# Side-chain replacements in a minibinder against a bacterial response regulator

The target is a bacterial response regulator.

Target sequence: MKKILVVEDDPVNQMILMDFLAANGYQTIAAASGPEGIEQFDKTGPDLCLVDVQLPRKNGFELVREIKSRGTSTPVLLMSAVYTDQDQSTRTVQLGTLADGYLTKPFDLVYLLAQVRQLLGEASG

Starting minibinder sequence: SELERLEEELKEAKFNHSKYQFKLDQMLLLLKQLKEWKKESPERAERIQKIIDMLKVSIEIVKEIIKDYEEEIEDLEERVEEERR

Predicted starting complex, target first:
Amino acid sequence: MKKILVVEDDPVNQMILMDFLAANGYQTIAAASGPEGIEQFDKTGPDLCLVDVQLPRKNGFELVREIKSRGTSTPVLLMSAVYTDQDQSTRTVQLGTLADGYLTKPFDLVYLLAQVRQLLGEASG
Amino acid sequence: SELERLEEELKEAKFNHSKYQFKLDQMLLLLKQLKEWKKESPERAERIQKIIDMLKVSIEIVKEIIKDYEEEIEDLEERVEEERR
Repeated sequence: MKKILVVEDDPVNQMILMDFLAANGYQTIAAASGPEGIEQFDKTGPDLCLVDVQLPRKNGFELVREIKSRGTSTPVLLMSAVYTDQDQSTRTVQLGTLADGYLTKPFDLVYLLAQVRQLLGEASG
Repeated sequence: SELERLEEELKEAKFNHSKYQFKLDQMLLLLKQLKEWKKESPERAERIQKIIDMLKVSIEIVKEIIKDYEEEIEDLEERVEEERR
């Protein structure tokens, strides 16, 4: 059973993501902040990280950088409302290229599941 | 200057307003999908309904935040116009 780390600070959104992924055959691990996300990543060694860009104290782009600095091949799927912004677009694009996939909000859960399956090598081709 | 300060506050308020609008759009889409998922999963329906109820409360809170930013933007736009005169 593949493990998915869900880093999301909104407790209702987190519950939705956790419950949906669990119903589709994944073990889910929760983190509500960037620091907790790193702690859980190191502790549990997940097979995929699902990361919201909008996190308290540390944005999700910087969390991706920190996860990847561990020399891991673990795929990271970012959830973002705005991928490119005129004032932050260069830094955002550079940090975003570290992620393995992107979900532009608003997205539906079936599309999320398809992206997760693809990154885990489970997509039917 | 006061004008520069007001314009920066206006830019930030507009950014935050847009951020919460995208959040609301996602929440409304999730609500629709949870209702569909509930129909497809009778064994989980009670649990999904609890999540739906919590999401509805969160949606109302976000709507209030958006309304607050809309009022702030309107006020700042008036103050910027006054300062430019």

All structures and binding outcomes described here are computed rather than measured.

## Tyrosine in place of Phe15

When tyrosine is introduced in place of the binder's Phe15, the predicted complex is about as tight as before. Phe15, on the first helix, has no steady contact with the target, whereas tyrosine rests against target Tyr83. This aromatic contact brings no evident benefit, so the starting sequence remains the reference, the best design so far on which each replacement is made.

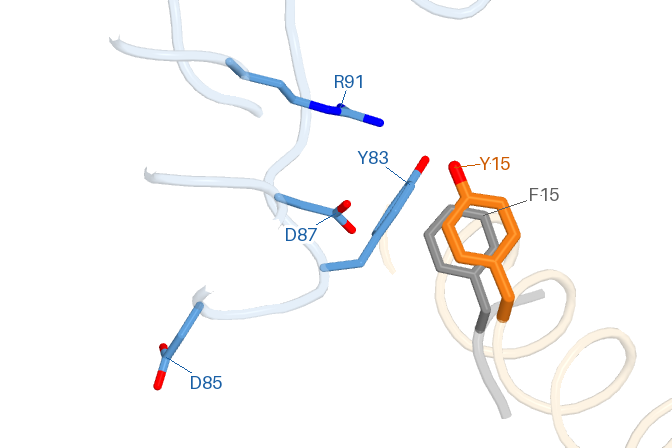
Tyrosine (orange) in place of binder Phe15 (gray), with target Tyr83, Asp85, Asp87 and Arg91 in blue. The close-ups each come from a single predicted structure, whose polar contacts are dashed; only those that persist from model to model count as bonds in the text.

## Alanine in place of Met54

In the design with alanine in place of Met54, the modelled interaction is weakened. Methionine reaches from the second helix to target Val12 and Met15, while alanine only grazes Val12. Binder Phe22 also loses contact with target Ala81. Reduced hydrophobic packing may be costly in this setting, and the replacement is dropped.

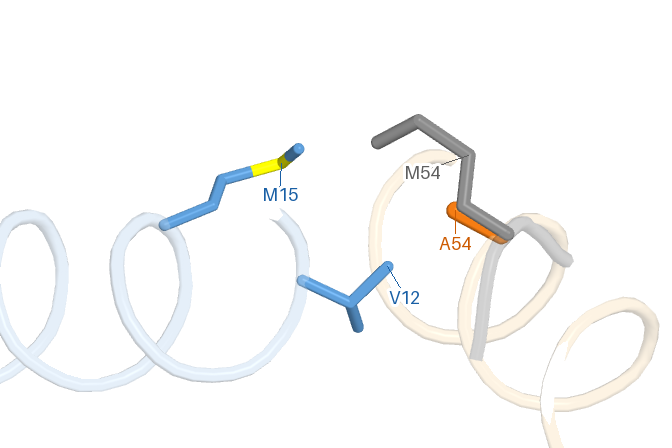
Alanine in place of binder Met54, with target Val12 and Met15.

## Valine in place of Phe22

Should valine be put in place of Phe22, recognition of the target is predicted to improve greatly. On the first helix, phenylalanine lies against target Ala81 and Val82; valine keeps Ala81 and exchanges Val82 for Tyr83 and Lys105. The smaller, branched side chain plausibly lets the helix settle better against these target loops. This design becomes the reference.

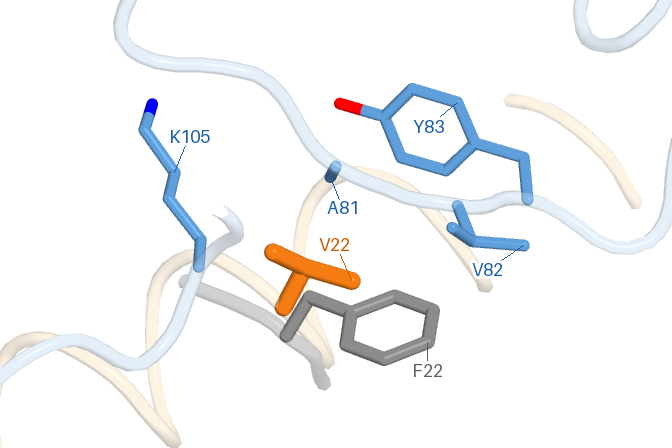
Valine in place of binder Phe22, with target Ala81, Val82, Tyr83 and Lys105.

## Asparagine in place of Phe15

When asparagine is introduced in place of Phe15, the computed complex is weaker. With Val22 present in the binder, Phe15 now meets target Tyr83 and Gln88. Asparagine holds neither contact, and Val22 also parts from Tyr83. An aromatic ring here seems to support packing that a short polar amide cannot, so Phe15 stays.

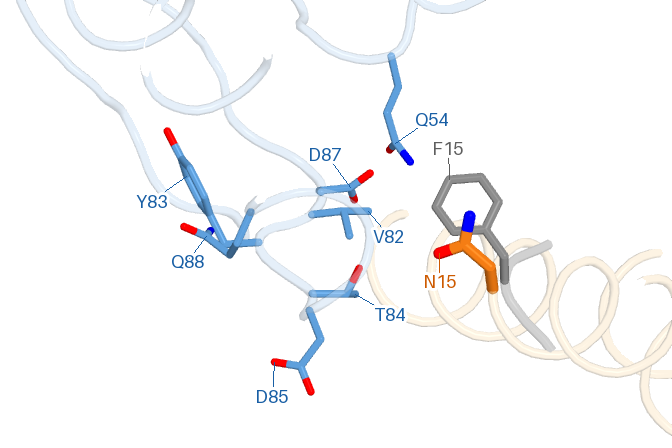
Asparagine in place of binder Phe15, with target residues including Gln54, Tyr83 and Gln88.

## Lysine in place of Met27

In the design with lysine in place of Met27, the predicted interaction is strengthened. Methionine, on the first helix, only brushes target Asn13. Lysine forms a hydrogen bond to that residue and a salt bridge with target Asp10, while binder Ser58 gains contact with target Val12. A slender side chain with a polar tip may suit this polar patch, though the gain cannot be assigned to any one contact. Lys27 joins Val22 in the reference.

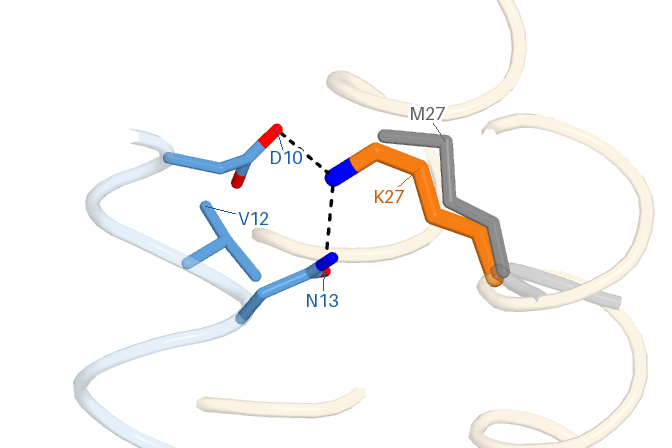
Lysine in place of binder Met27, with target Asp10, Val12 and Asn13.

## Asparagine in place of Arg85

Should asparagine stand in place of Arg85, recognition is expected to continue essentially unaltered. This is the binder's C-terminal residue, and neither side chain engages the target steadily, which probably explains why the lost charge matters little. The reference is unchanged.

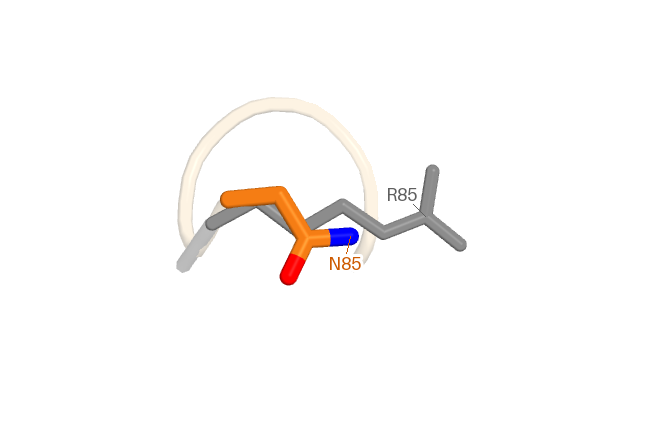
Asparagine in place of binder Arg85, with no target residue close enough to be drawn.

## Valine in place of Ile73

With valine in place of Ile73, the modelled complex is scarcely different in strength. The replacement removes one carbon from a second-helix side chain that has no lasting target contact before or after. The reference keeps isoleucine.

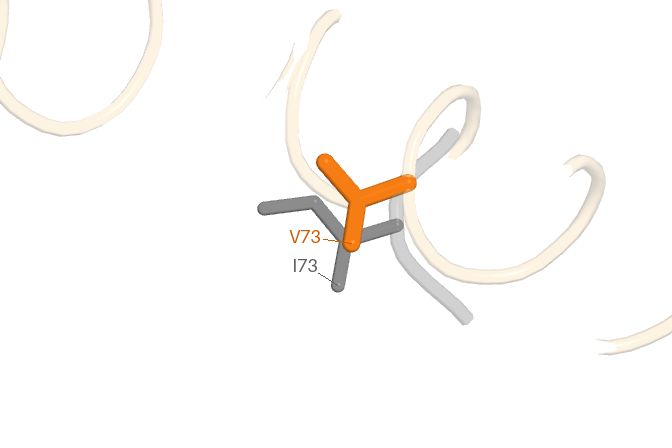
Valine in place of binder Ile73, with no target residue near enough to appear.

## Aspartate in place of Lys23

In the design with aspartate in place of Lys23, the predicted interaction is preserved. The first-helix lysine forms a salt bridge with target Asp10. Aspartate instead sets a like charge beside Asp10 and hydrogen-bonds to target Asn13, while binder Lys19 loses contact with target Tyr83. The new hydrogen bond, or the positive charge of binder Lys27 one turn away, may offset the repulsion. Lys23 is retained.

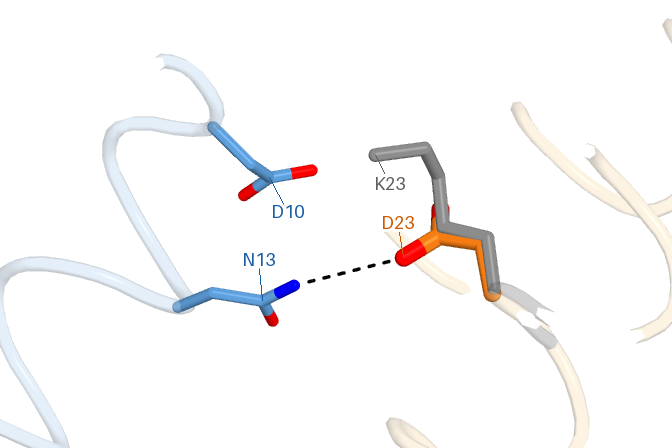
Aspartate in place of binder Lys23, with target Asp10 and Asn13.

## Alanine in place of Met54, alongside Val22 and Lys27

Should alanine be put in place of Met54 in the current reference, predicted recognition stays much the same. Methionine now contacts only target Met15, and alanine lightly touches both Met15 and Val12. The same replacement was unfavorable in the starting sequence, where methionine also covered Val12, so there may now be less packing to lose. The cost of a replacement can thus depend on the surrounding sequence. Alanine is not carried forward.

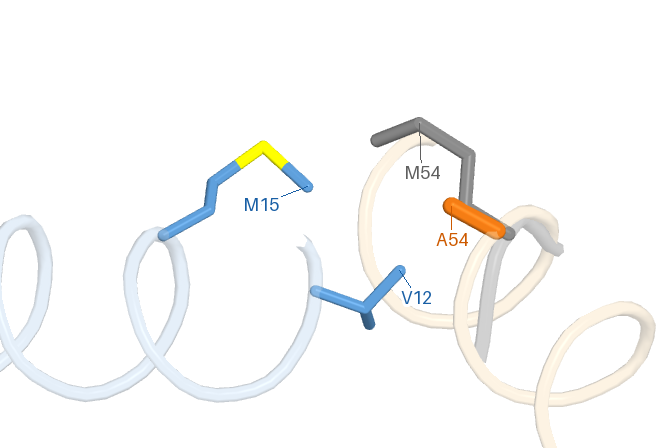
Alanine in place of binder Met54, shown beside target Val12 and Met15.

## Asparagine in place of Gln26

When asparagine is introduced in place of Gln26, the predicted complex is weaker. Glutamine extends from the first helix to target Pro106 and Phe107 and hydrogen-bonds to the Phe107 backbone. Asparagine, one methylene shorter, touches target Lys105 and Pro106 and lacks that bond, which suggests that the amide needs glutamine's reach.

Contacts also lapse between binder Phe15 and target Tyr83, and between binder Asp25 and target Pro106. Binder Gln33 acquires a hydrogen bond to the Phe107 backbone, apparently without making up the loss. The reference keeps Gln26.

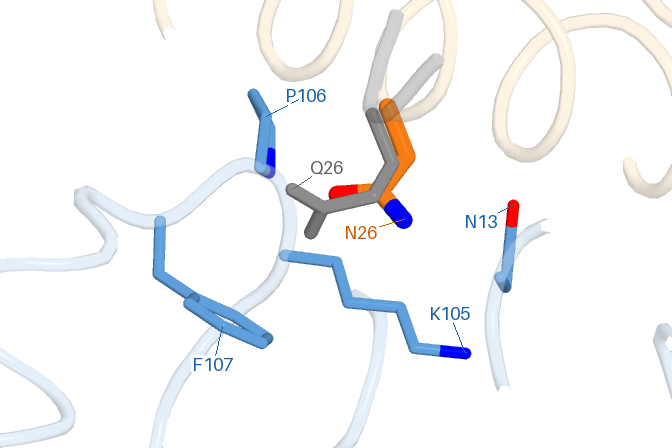
Asparagine in place of binder Gln26, with target Asn13, Lys105, Pro106 and Phe107.

## Lysine in place of Met54

In the design with lysine in place of Met54, the computed interaction holds at about the same level. Lysine lies against target Met15 as methionine does, presumably using the hydrocarbon part of its side chain. Its charge finds no partner on the target, and the reference stands.

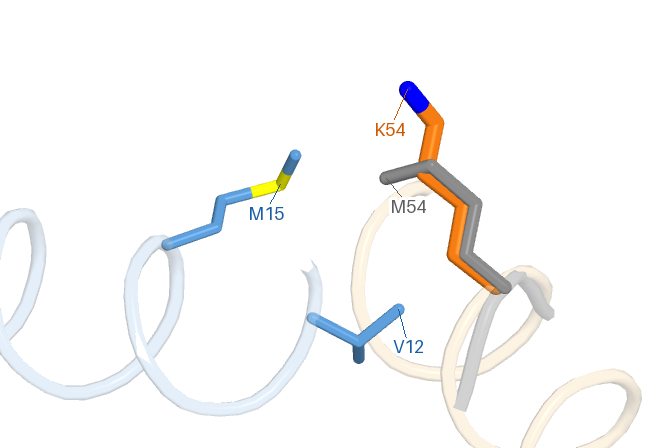
Lysine in place of binder Met54, with target Val12 and Met15.

## Tyrosine in place of Phe15, alongside Val22 and Lys27

Should tyrosine now be put in place of Phe15, recognition is expected to remain about the same. Both rings meet target Tyr83, and tyrosine adds a hydrogen bond to target Gln54. Together with the asparagine result, this suggests that the ring is the useful feature; the extra bond may merely replace one to water. Phenylalanine is retained.

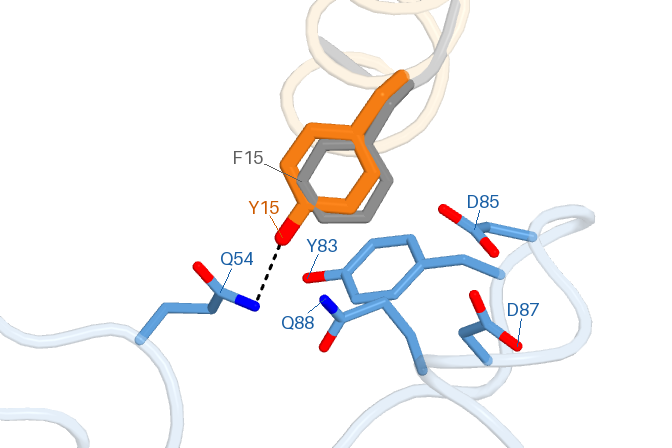
Tyrosine in place of binder Phe15, with target residues including Gln54, Tyr83 and Gln88.

## Glutamine in place of Lys27

When glutamine is introduced in place of Lys27, the modelled complex is about equally tight. Glutamine gives up the links to target Asp10 and Asn13 and finds no steady partner. Binder Leu55 and Ser58 also lose their respective contacts with target Ile16 and Val12. The contacts do not explain this tolerance, which cautions against crediting lysine's earlier gain to its salt bridge alone. Lys27 stays in the reference.

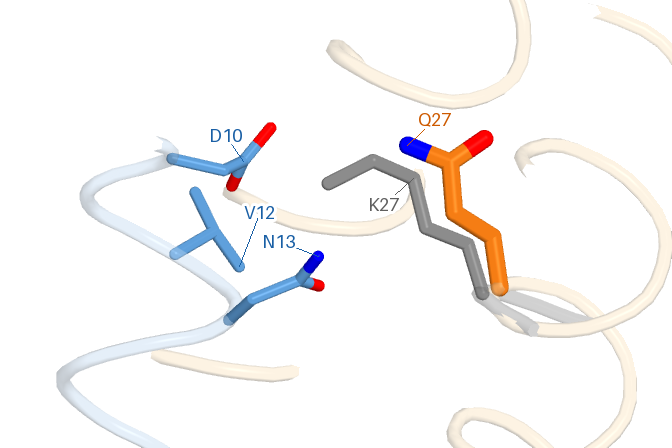
Glutamine in place of binder Lys27, with target Asp10, Val12 and Asn13.

## Phenylalanine in place of Gln33

In the design with phenylalanine in place of Gln33, the predicted interaction is maintained. The first-helix glutamine touches target Asp108 and Leu109 and hydrogen-bonds to the Leu109 backbone. Phenylalanine cannot form that bond but sits against target Phe20 and Leu109, so hydrophobic packing appears to compensate for the polar contact. The replacement is not adopted.

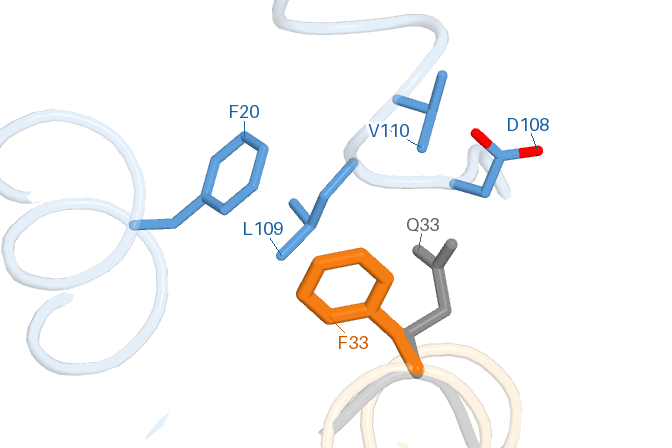
Phenylalanine in place of binder Gln33, with target Phe20, Asp108, Leu109 and Val110.

## Leucine in place of Met54

Should leucine stand in place of Met54, computed recognition is essentially unaltered. The two hydrophobic side chains are similar in size and both contact target Met15. Binder Lys19 separates from target Tyr83 at no apparent cost, and the reference keeps methionine.

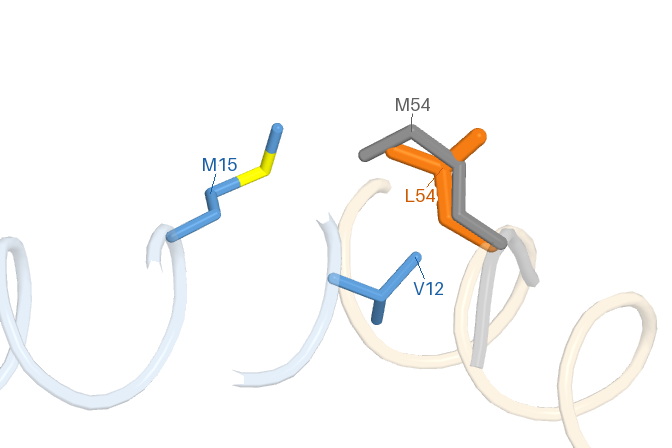
Leucine in place of binder Met54, with target Val12 and Met15.

## Valine in place of Ile51

With valine in place of Ile51, the predicted complex is of similar strength. Isoleucine, on the second helix, spans target Met15, Ile16 and Asp19. The shorter valine loses Asp19 but keeps both hydrophobic partners, which may be the ones that matter. Ile51 remains in the reference.

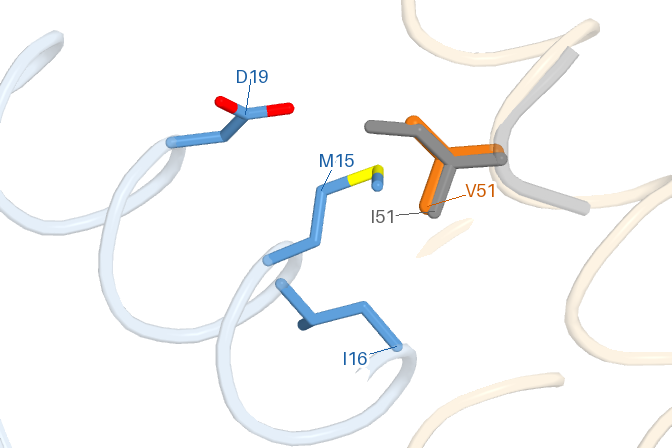
Valine in place of binder Ile51, with target Met15, Ile16 and Asp19.

## Methionine in place of Leu55

In the design with methionine in place of Leu55, the modelled interaction is preserved. The second-helix leucine covers target Val12 and Ile16, whereas methionine meets only Val12. Elsewhere in the binder, Met54 gains contact with Val12, Ser58 loses it, and Lys19 leaves target Tyr83. Packing around Val12 seems able to redistribute among neighbors. The reference is unchanged.

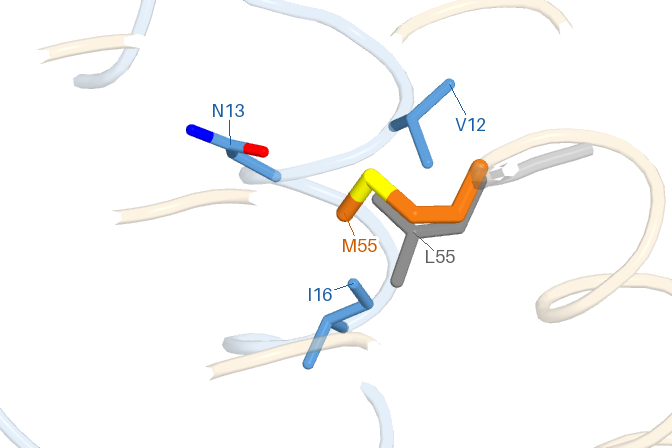
Methionine in place of binder Leu55, with target Val12, Asn13 and Ile16.

## Arginine in place of Lys27

Should arginine be put in place of Lys27, recognition is predicted to deteriorate. Arginine keeps the salt bridge with target Asp10, but loses the hydrogen bond to target Asn13 and leans on target Val12. Binder Leu55 and Ser58 both lose Val12, and binder Gln26 no longer packs against target Phe107. Since uncharged glutamine is tolerated here, the likelier problem is the bulky guanidinium group disturbing nearby packing. Lysine is retained.

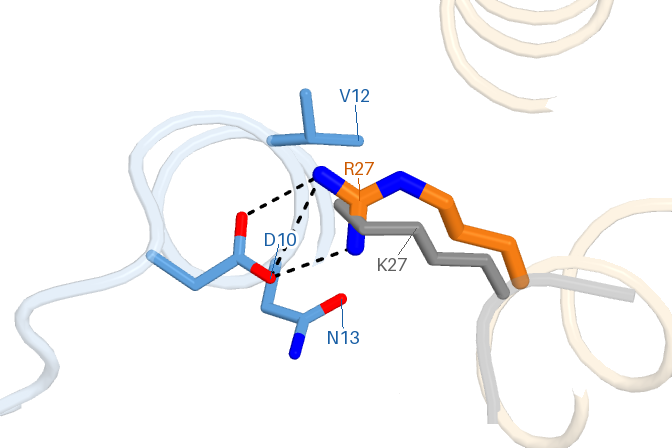
Arginine in place of binder Lys27, with target Asp10, Val12 and Asn13.

## Valine in place of Phe22 with lysine in place of Met27

The best design overall carries these two replacements. It is predicted to bind far better than the starting sequence, and its interface is modelled with confidence.

Final sequence: SELERLEEELKEAKFNHSKYQVKLDQKLLLLKQLKEWKKESPERAERIQKIIDMLKVSIEIVKEIIKDYEEEIEDLEERVEEERR

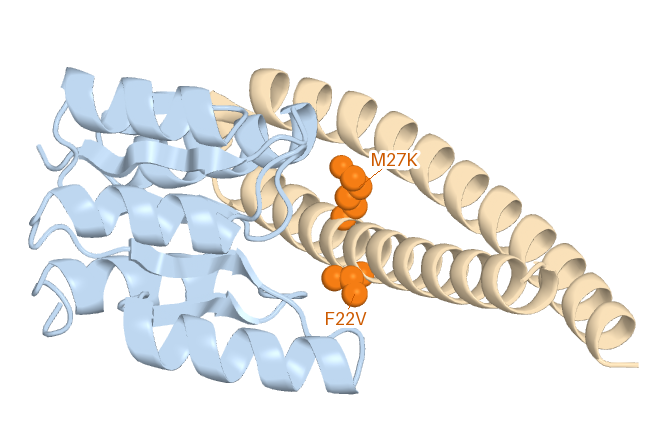
The whole final complex, with the target pale blue, the binder pale orange, and the changed side chains, Val22 and Lys27, as orange spheres.

The predictions favor a first helix fitted closely to the target's loops. Binder position 22 does much better with compact valine than with phenylalanine, against target Ala81, Tyr83 and Lys105. Position 15 then favors an aromatic ring beside Tyr83, and position 26 favors glutamine, long enough to reach the backbone of target Phe107. At position 27, near target Asp10 and Asn13, lysine is preferred to methionine, and glutamine does about as well as lysine.

Against the target helix running from Val12 to Ala23, the models place the binder's hydrophobic Leu30, Leu34, Trp37, Ile51 and Leu55, with binder Arg47 pairing with target Asp19. Of these, only positions 51 and 55 are varied, and each accepts a similar hydrophobic residue. Binder positions 23 and 33 tolerate quite different chemistry, as does position 54 once Val22 and Lys27 are present. The predictions argue against phenylalanine at 22, asparagine at 15 or 26, arginine at 27, and alanine at 54 in the starting sequence.